# Substitutions at a nanobody interface with P30636

The target is the protein with UniProt accession P30636.

Target sequence: MSKKLKPFEILEDSCASVCIWLNGEPTAISNRAENLWNKAKYRVATDGAVNEILKRKSFVEWPHIICGDFDSINKQIDTKNAKVVHLPDQDYTDLSKSVQWCLEQKTLTSWEFENIVVLGGLNGRFDHTMSTLSSLIRFVDSQTPVIVLDSRNLVLAVPTGDSNLDVNLEMTTKMCGIIPIVQKETIVSSIGLKYEMENLALEFGKLISTSNEVTTSQVFLKSSSSLIFSIELENWVYKLDSL

Starting nanobody, numbered sequentially: EVQLVESGGGLVQPGRSLTLSCAASGFTFSSYYYGWYRQAPGKQRELVAAIYERGKLYADSVKGRFTISRDNAKNSIYLQMNSLRPEDTALYYCARYTTGSWTSSGFDYWGQGTQVTVSS

Co-folded model of the target and the binder:
């Protein structure tokens, strides 16, 4: 049974997404990310992101939800019309708590969305980047995909078993990586990559697939464990050059 | 001294088959991974196939036509090339890998190559 992965749907105008602004590293937020944020059906900011959103108030919409550890949030922050949600659990990262809360809104409220897109999880402190990857693996089997995006990267988890991954070739340089970060040997087979794997054993610290390249808009992956898939985004800012 | 010696190249017609061989000496053969690269005139060297302890990797242009294999008893690596096409014409190199990415310089030794020419 093959799982269909459509991570580029978050970039379509008709896609209903939750956008989580995790933390604002200024260099991680791009015009593409600002557009995703503004078009999102639901905008969720973690408490660490609020100041950065305020700095960009001429360019980005105010969040619907501000969430975080309220014991540390100063009431002097003007939340305007955003709902404030307290997520105090110290055993989980801000990303994991935010994603879990959003998924719960599908059942607890009338929220309808097809994807969760995360901004701000791939830059800054490296241990936070590793925590972002851990959270992607944690939610890999969710019915609602979680995709992390910054100015240069689109990153998601690929589940165990067979997956078909839709790639919008016009929005990517096609450069990609298949990273076996689960702590065990991961056997991979693929179709639609420049370097095709045939029951290849990948393992962090031994063999990983970097600088591979997507060759088709449909990439098949068969994997014995969850993987991280990364793909480099094309610089879209001025793809309107006259030829 | 570490040596990788390719053989089995030649001139063949399109649609025919060849088997390339690579004889390895001067090191413990079973401790390494191996691949075949090729370089056509005026082009960059490209990876064709690699064989690891578990599993194989193929360039998409050759998957289904080429098969890499190894024989630890003979310290040898093979490339079976079926359904050859004119675009397969190149100098074929055997390479020894350590670990890492196959798209970067992950090999530490390679041979002088064997020429394959596919022409009608």
């Amino acid at each position: 049974m093959s799982k269909k992965l459509k991570p580029f749907e978050i970039l379509e105008d008709s896609c209903a997404s939750v956008c989580i602004w995790l933390n604002g590293e200024p260099t991680a937020i791009s015009n593409r990310a600002e557009n995703l944020w503004n078009k999102a059906k639901y905008r969720v900011a973690t408490d660490g992101a609020v100041n950065e959103i305020l700095k960009r108030k001429s360019f980005v919409e105010w969040p619907h939800i501000i969430c975080g550890d309220f014991d540390s949030i100063n009431k002097q922050i003007d939340t305007k019309n955003a709902k404030v949600v307290h997520l105090p659990d110290q055993d989980y990262t801000d990303l994991s708590k935010s994603v879990q809360w959003c998924l719960e809104q599908k059942t607890l409220t009338s929220w309808e969305f097809e994807n969760i897109v995360v901004l701000g999880g791939l830059n800054g402190r490296f241990d936070h980047t590793m925590s972002t990857l851990s959270s992607l693996i944690r939610f890999v089997d969710s019915q609602t995909p979680v995709i992390v995006l910054d100015s240069r990267n689109l990153v998601l988890a690929v589940p165990t078993g067979d997956s078909n991954l839709d790639v919008n070739l016009e929005m990517t340089t096609k450069m990609c990586g298949i990273i076996p970060i689960v702590q065990k040997e991961t056997i991979v087979s693929s179709i639609g990559l420049k370097y095709e794997m045939e029951n290849l054993a990948l393992e962090f610290g031994k063999l990983i697939s970097t600088s591979n390249e997507v060759t088709t808009s449909q990439v098949f992956l068969k994997s014995s464990s969850s993987l991280i898939f990364s793909i480099e985004l094309e610089n879209w800012v001025y793809k309107l050059d006259s030829l | 001294e570490v040596q990788l010696v390719e053989s089995g190249g030649g001139l063949v017609q399109p649609g025919r088959s060849l088997t390339l061989s690579c004889a390895a000496s001067g090191f413990t053969f079973s401790s390494y991974y191996y691949g075949w690269y090729r370089q056509a005139p005026g082009k960059q060297r490209e990876l064709v196939a690699a064989i690891y302890e578990r599993g194989k990797l193929y360039a998409d242009s050759v998957k289904g036509r080429f098969t890499i294999s190894r024989d630890n008893a003979k310290n040898s690596i093979y490339l079976q090339m079926n359904s050859l096409r004119p675009e397969d014409t190149a100098l074929y190199y055997c390479a020894r890998y350590t670990t890492g990415s196959w798209t970067s310089s992950g090999f530490d030794y390679w041979g002088q190559g064997t020429q394959v020419t596919v022409s009608s």

All structures and effects are computed, and none has been confirmed by experiment.

## CDR2 and its surroundings

The first step changes binder Arg54 to Lys and Ala59 to Val. Arg54 forms a salt bridge with target Glu185 and contacts target Ile187 and Ala201, while Ala59 grazes target Lys194. With both substitutions in the binder, predicted affinity rises, and this design becomes the template for further changes. Lys54 loses the arginine's contacts, but Val59 rests against target Lys194 and Tyr195. That added packing may explain the gain, although neither substitution is tested alone.

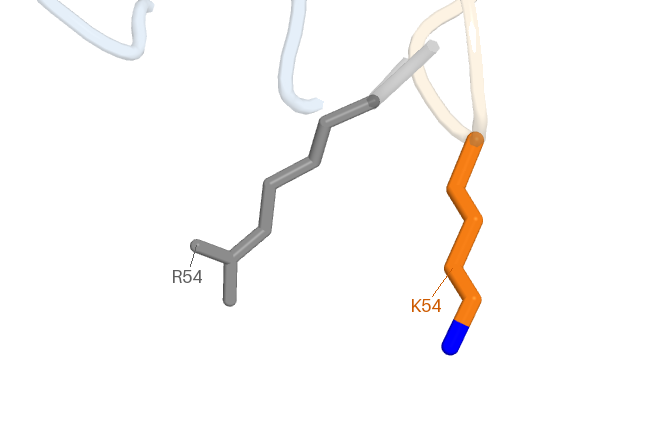
Arg54 to Lys, with the old binder overlaid on the new pose; in close-ups, old side chains are gray, new ones orange and any target residues blue. In every panel, a dashed line is a polar contact in that particular model; the text follows the consensus of the predictions, so the two can differ.

The next step combines Lys54 to Ser, Val59 to Ala and, in CDR3, Thr99 to Glu. On the target, Lys54 grazes Glu198, Val59 contacts Lys194 and Tyr195, and Thr99 meets Lys206. This binder is predicted to bind more weakly than the template. Ser54 has no stable partner, Ala59 keeps only Tyr195, and Glu99 merely brushes target Gly205 and Lys206. Reduced packing is a plausible cause.

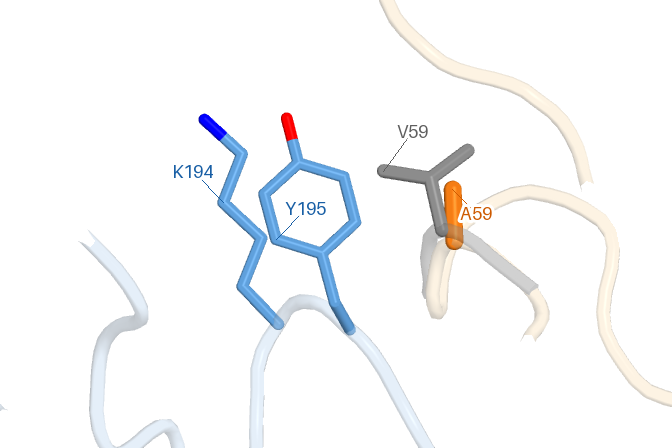
Val59 to Ala, beside target Lys194 and Tyr195.

Gly55 to Tyr, Tyr58 to Arg and Ser101 to Tyr follow. Gly55 lies lightly against target residues 198–200, Tyr58 pairs backbones with target Glu196, and Ser101 hydrogen-bonds to target Thr210. All told, the variant is predicted to bind far more weakly. It cannot be placed reliably on the target, so contacts cannot identify the cause.

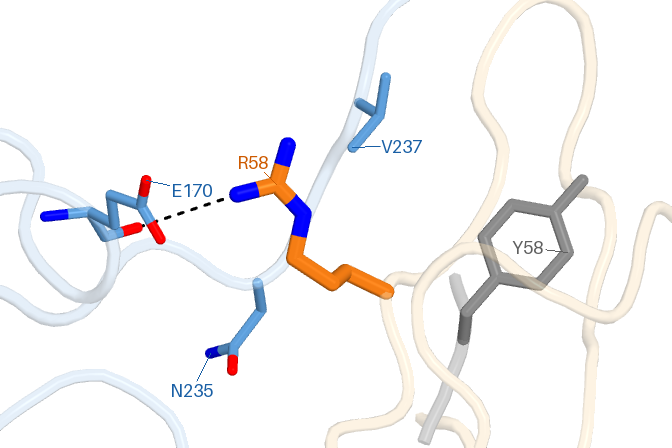
Tyr58 to Arg, with the old binder overlaid on the new pose, near target Glu170, Asn235 and Val237.

## Framework position 63 and the loops

Glu53 to Tyr, Lys63 to Arg and Thr103 to Val come next. On the target, Glu53 lies near the like-charged Glu185, Lys63 forms a salt bridge with Glu196, and Thr103 contacts Tyr195 and hydrogen-bonds to the Thr210 backbone. Placed in the template, these substitutions probably shift modelled binding unfavorably. Tyr53 finds no partner, Arg63 moves the salt bridge to target Glu198, and Val103 trades the hydrogen bond for contact with target Ser211. The altered polar contacts may outweigh any relief of charge repulsion.

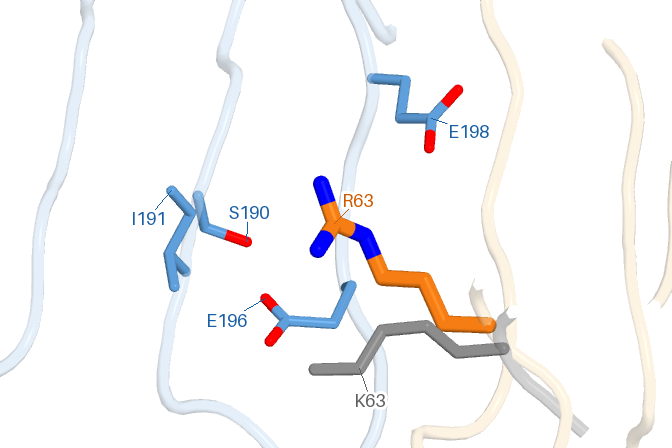
Lys63 to Arg, with target Ser190, Ile191, Glu196 and Glu198.

Another step joins Ser31 to Asp and Ala50 to Val with Thr103 to Val. Of the old residues, only Thr103 steadily engages the target, at Tyr195 and Thr210. After these substitutions, the binder shows a predicted gain in affinity and becomes the template. Asp31 makes no lasting contact, Val50 grazes target Leu200 as binder Trp102 loses it, and Val103 only brushes target Thr210 and Ser211. These contacts do not explain the gain.

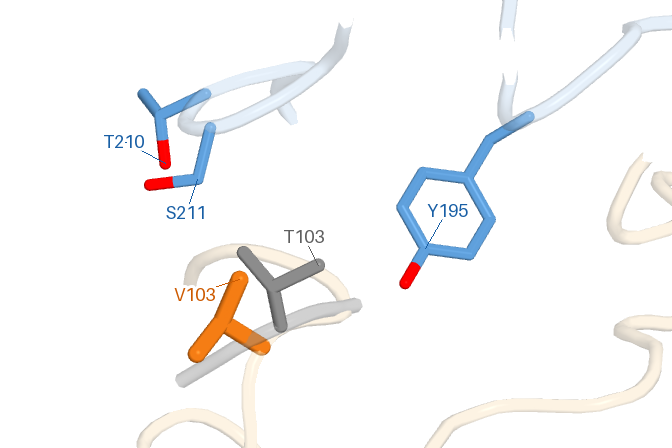
Thr103 to Val, with target Tyr195, Thr210 and Ser211.

Lys63 to Arg is then combined with Ser101 to Val and Ser105 to Glu. Lys63 pairs with target Glu196, Ser101 hydrogen-bonds to target Thr210, and Ser105 has no stable partner. Versus the template, this variant is predicted to be the weaker binder. Arg63 forms salt bridges with target Glu196 and Glu198, Val101 lies against target Ile208 and Thr210, and Glu105 stays free. Losing Ser101's hydrogen bond and another between binder Gly100 and target Lys206 may contribute, though new bonds form too.

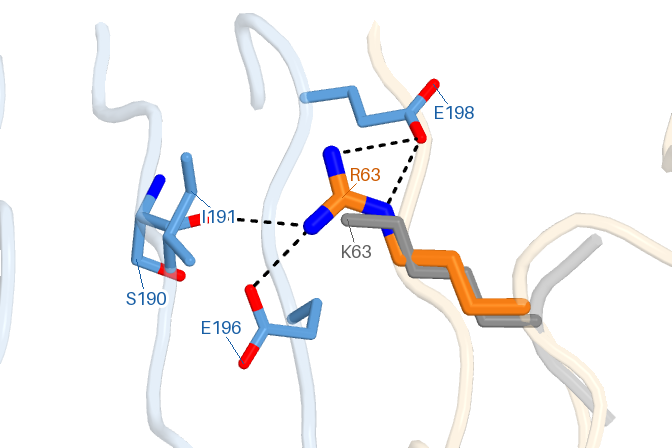
Lys63 to Arg, near target Ser190, Ile191, Glu196 and Glu198.

## CDR3 along target residues 205–211

Ser104 to Ala alters a residue with no consistent target contact. With this substitution in the binder, predicted affinity holds, and the template is unchanged. Ala104 meets target Tyr195 and Ser211, while binder Tyr97 replaces Gly100 in bonding to the target Lys206 backbone. Gains and losses may cancel.

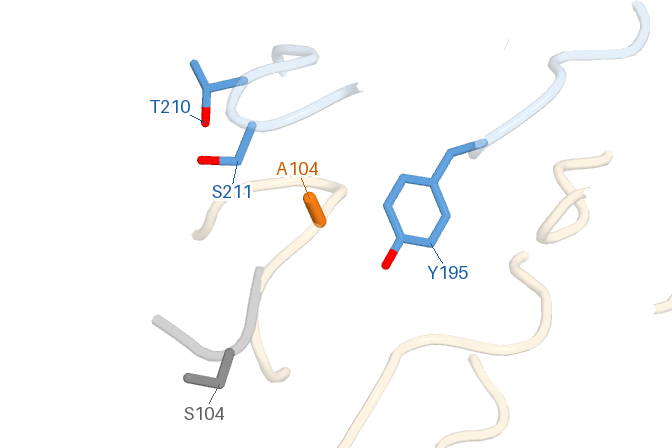
Ser104 to Ala, with the old binder overlaid on the new pose, beside target Tyr195, Thr210 and Ser211.

Ser101 to Thr and Ser105 to Glu replace, respectively, a serine bonded to target Thr210 and an unengaged one. This binder is expected to bind about as strongly as the template, which is retained. Thr101 contacts target Ile208 and has a backbone hydrogen bond to Thr210, while Glu105 remains unpaired. Threonine appears to be an adequate stand-in for serine.

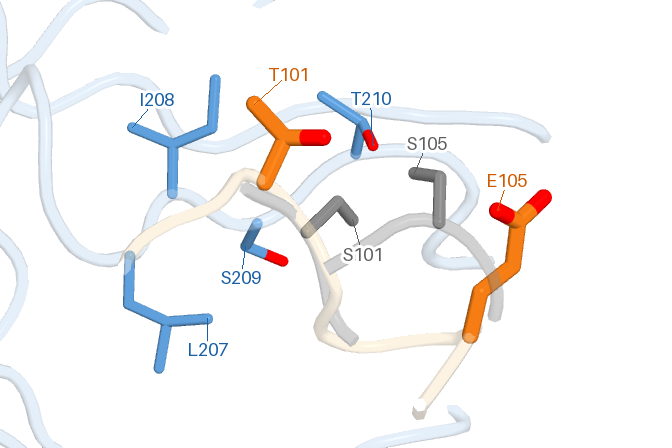
Ser101 to Thr and Ser105 to Glu, with target Leu207, Ile208, Ser209 and Thr210.

The next step makes Val50 to Ala, Lys63 to Arg, Thr99 to Ser and Ser101 to Val. On the target, Val50 grazes Leu200, Lys63 pairs with Glu196, and Thr99 and Ser101 hydrogen-bond to Gly205 and Thr210, respectively. Overall, the variant is predicted to bind slightly more strongly and becomes the template. Ala50 and Ser99 lack stable contacts, Arg63 touches Glu196 without a salt bridge, and Val101 brushes target Leu207. Elsewhere, binder Tyr52 shifts from target Ala201 onto Leu200 and Leu207, binder Tyr33 loses contacts, and Lys54 reaches target Glu185. The small gain may reflect this resettling, since the substituted residues themselves touch less.

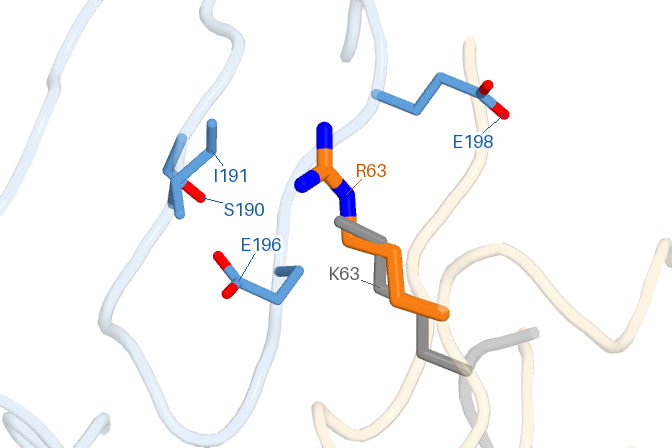
Lys63 to Arg, alongside target Ser190, Ile191, Glu196 and Glu198.

Thr98 to Pro and Val101 to Ser follow. Thr98 has no regular partner, and Val101 only skims target Leu207. Placed in the template, the pair leaves predicted binding about where it was and is not carried forward. Pro98 is likewise unengaged and Ser101 skims the same leucine, suggesting that neither side chain contributes much here.

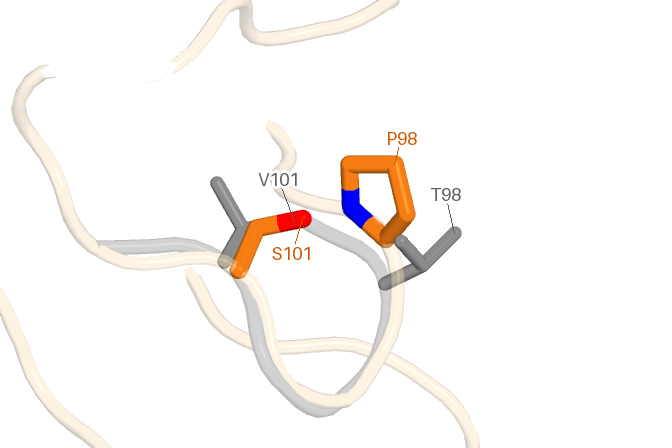
Val101 to Ser and Thr98 to Pro, with no target residue near enough to draw.

## The CDR2 backbone pairing

Lys56 to Asn changes a residue whose backbone hydrogen-bonds to that of target Glu198. After the substitution, computed affinity is on par with the template, which stays. Asn56 keeps that bond and adds another to Glu198, while binder Trp102 loses some packing. A main-chain interaction plausibly accommodates either side chain.

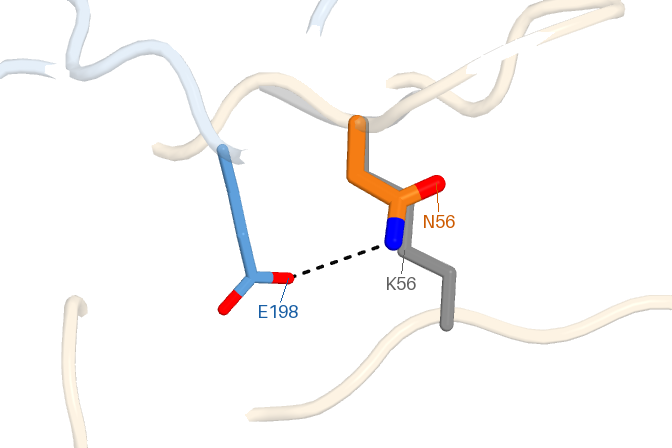
Lys56 to Asn, beside target Glu198.

## The flanks of binder Trp102

Tyr97 to Phe and Ser105 to Glu replace two residues without persistent target contacts. The variant is predicted to be about as good a binder as the template and is not adopted. Phe97 remains unengaged and Glu105 just reaches target Thr210, so both probably matter little in this pose.

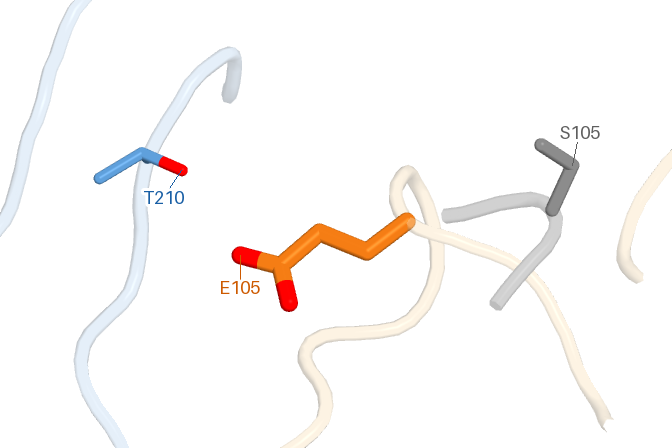
Ser105 to Glu, with the old binder overlaid on the new pose, near target Thr210.

Gly100 to Asp adds a charge where glycine lightly touches target Lys206 and Leu207. With aspartate in place, predicted affinity holds, and the template stands. Asp100 makes the same faint contacts and no salt bridge with Lys206, which may be why the charge brings no benefit.

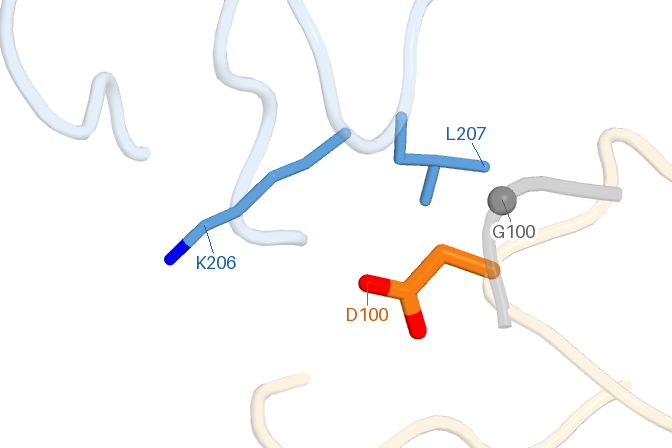
Gly100 to Asp, with target Lys206 and Leu207.

Val101 to Thr is combined with Ser104 to Ala and Ser105 to Glu. Val101 grazes target Leu207, and neither serine has a stable partner. This binder is modelled to bind about as strongly as the template and does not replace it. Thr101 gains a backbone hydrogen bond with target Ile208, while Ala104 and Glu105 stay free. Binder Trp102 loses contacts with target Met197, Leu207 and Thr210, possibly offsetting the new bond.

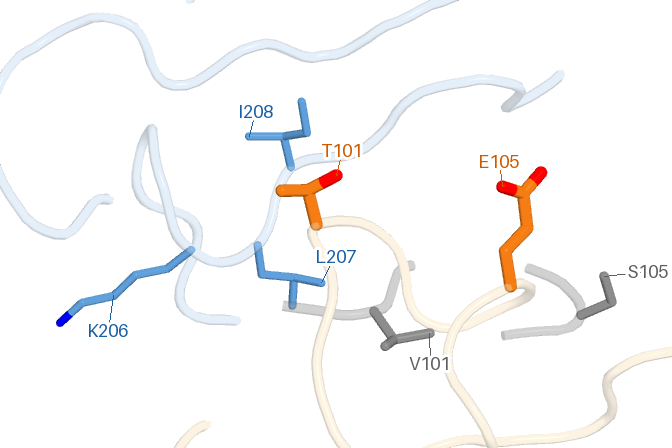
Val101 to Thr and Ser105 to Glu, with the old binder overlaid on the new pose, near target Lys206, Leu207 and Ile208.

## The whole interface

The best design is the template from the ninth step, predicted to bind far more strongly than the starting nanobody. It carries Ser31 to Asp, Arg54 to Lys, Ala59 to Val, Lys63 to Arg, Thr99 to Ser, Ser101 to Val and Thr103 to Val.

Final sequence: EVQLVESGGGLVQPGRSLTLSCAASGFTFSDYYYGWYRQAPGKQRELVAAIYEKGKLYVDSVRGRFTISRDNAKNSIYLQMNSLRPEDTALYYCARYTSGVWVSSGFDYWGQGTQVTVSS

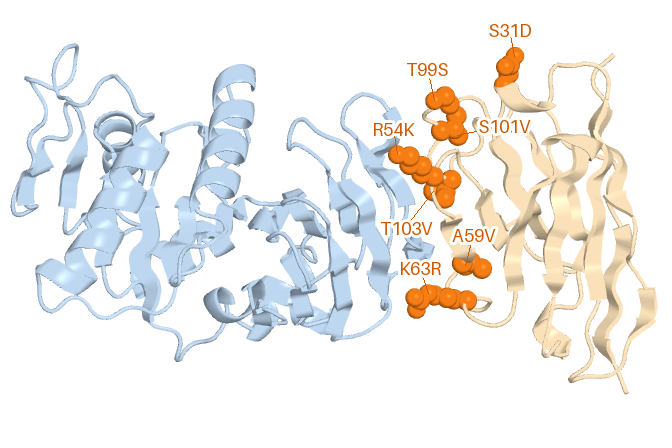
The final complex, with the target pale blue, the binder pale orange and side chains that differ from the start as orange spheres.

The predictions favor a binder that covers the target's hydrophobic residues with aromatic and aliphatic side chains. Binder Trp102 spans target Tyr195, Met197 and residues 207–209, Tyr52 covers target Leu200 and Leu207, and binder Leu47, Leu57 and Val103 gather around Tyr195. Of these, only position 103 is varied, so the others' importance is inferred from structure.

Binder positions 54, 56, 58 and 60 supply backbone hydrogen bonds to target Ala201, Glu198, Glu196 and Lys194, respectively. The favored designs keep basic residues at 54 and 63, near target Glu185 and Glu196, and valine at 59. Position 56 accepts lysine or asparagine, and position 101 can take serine, threonine or valine, depending on the accompanying substitutions.

The predictions argue most strongly against combining tyrosines at 55 and 101 with arginine at 58, and also against shortening residues 54 and 59 while placing glutamate at 99. Acidic side chains at 100 or 105 show no predicted advantage.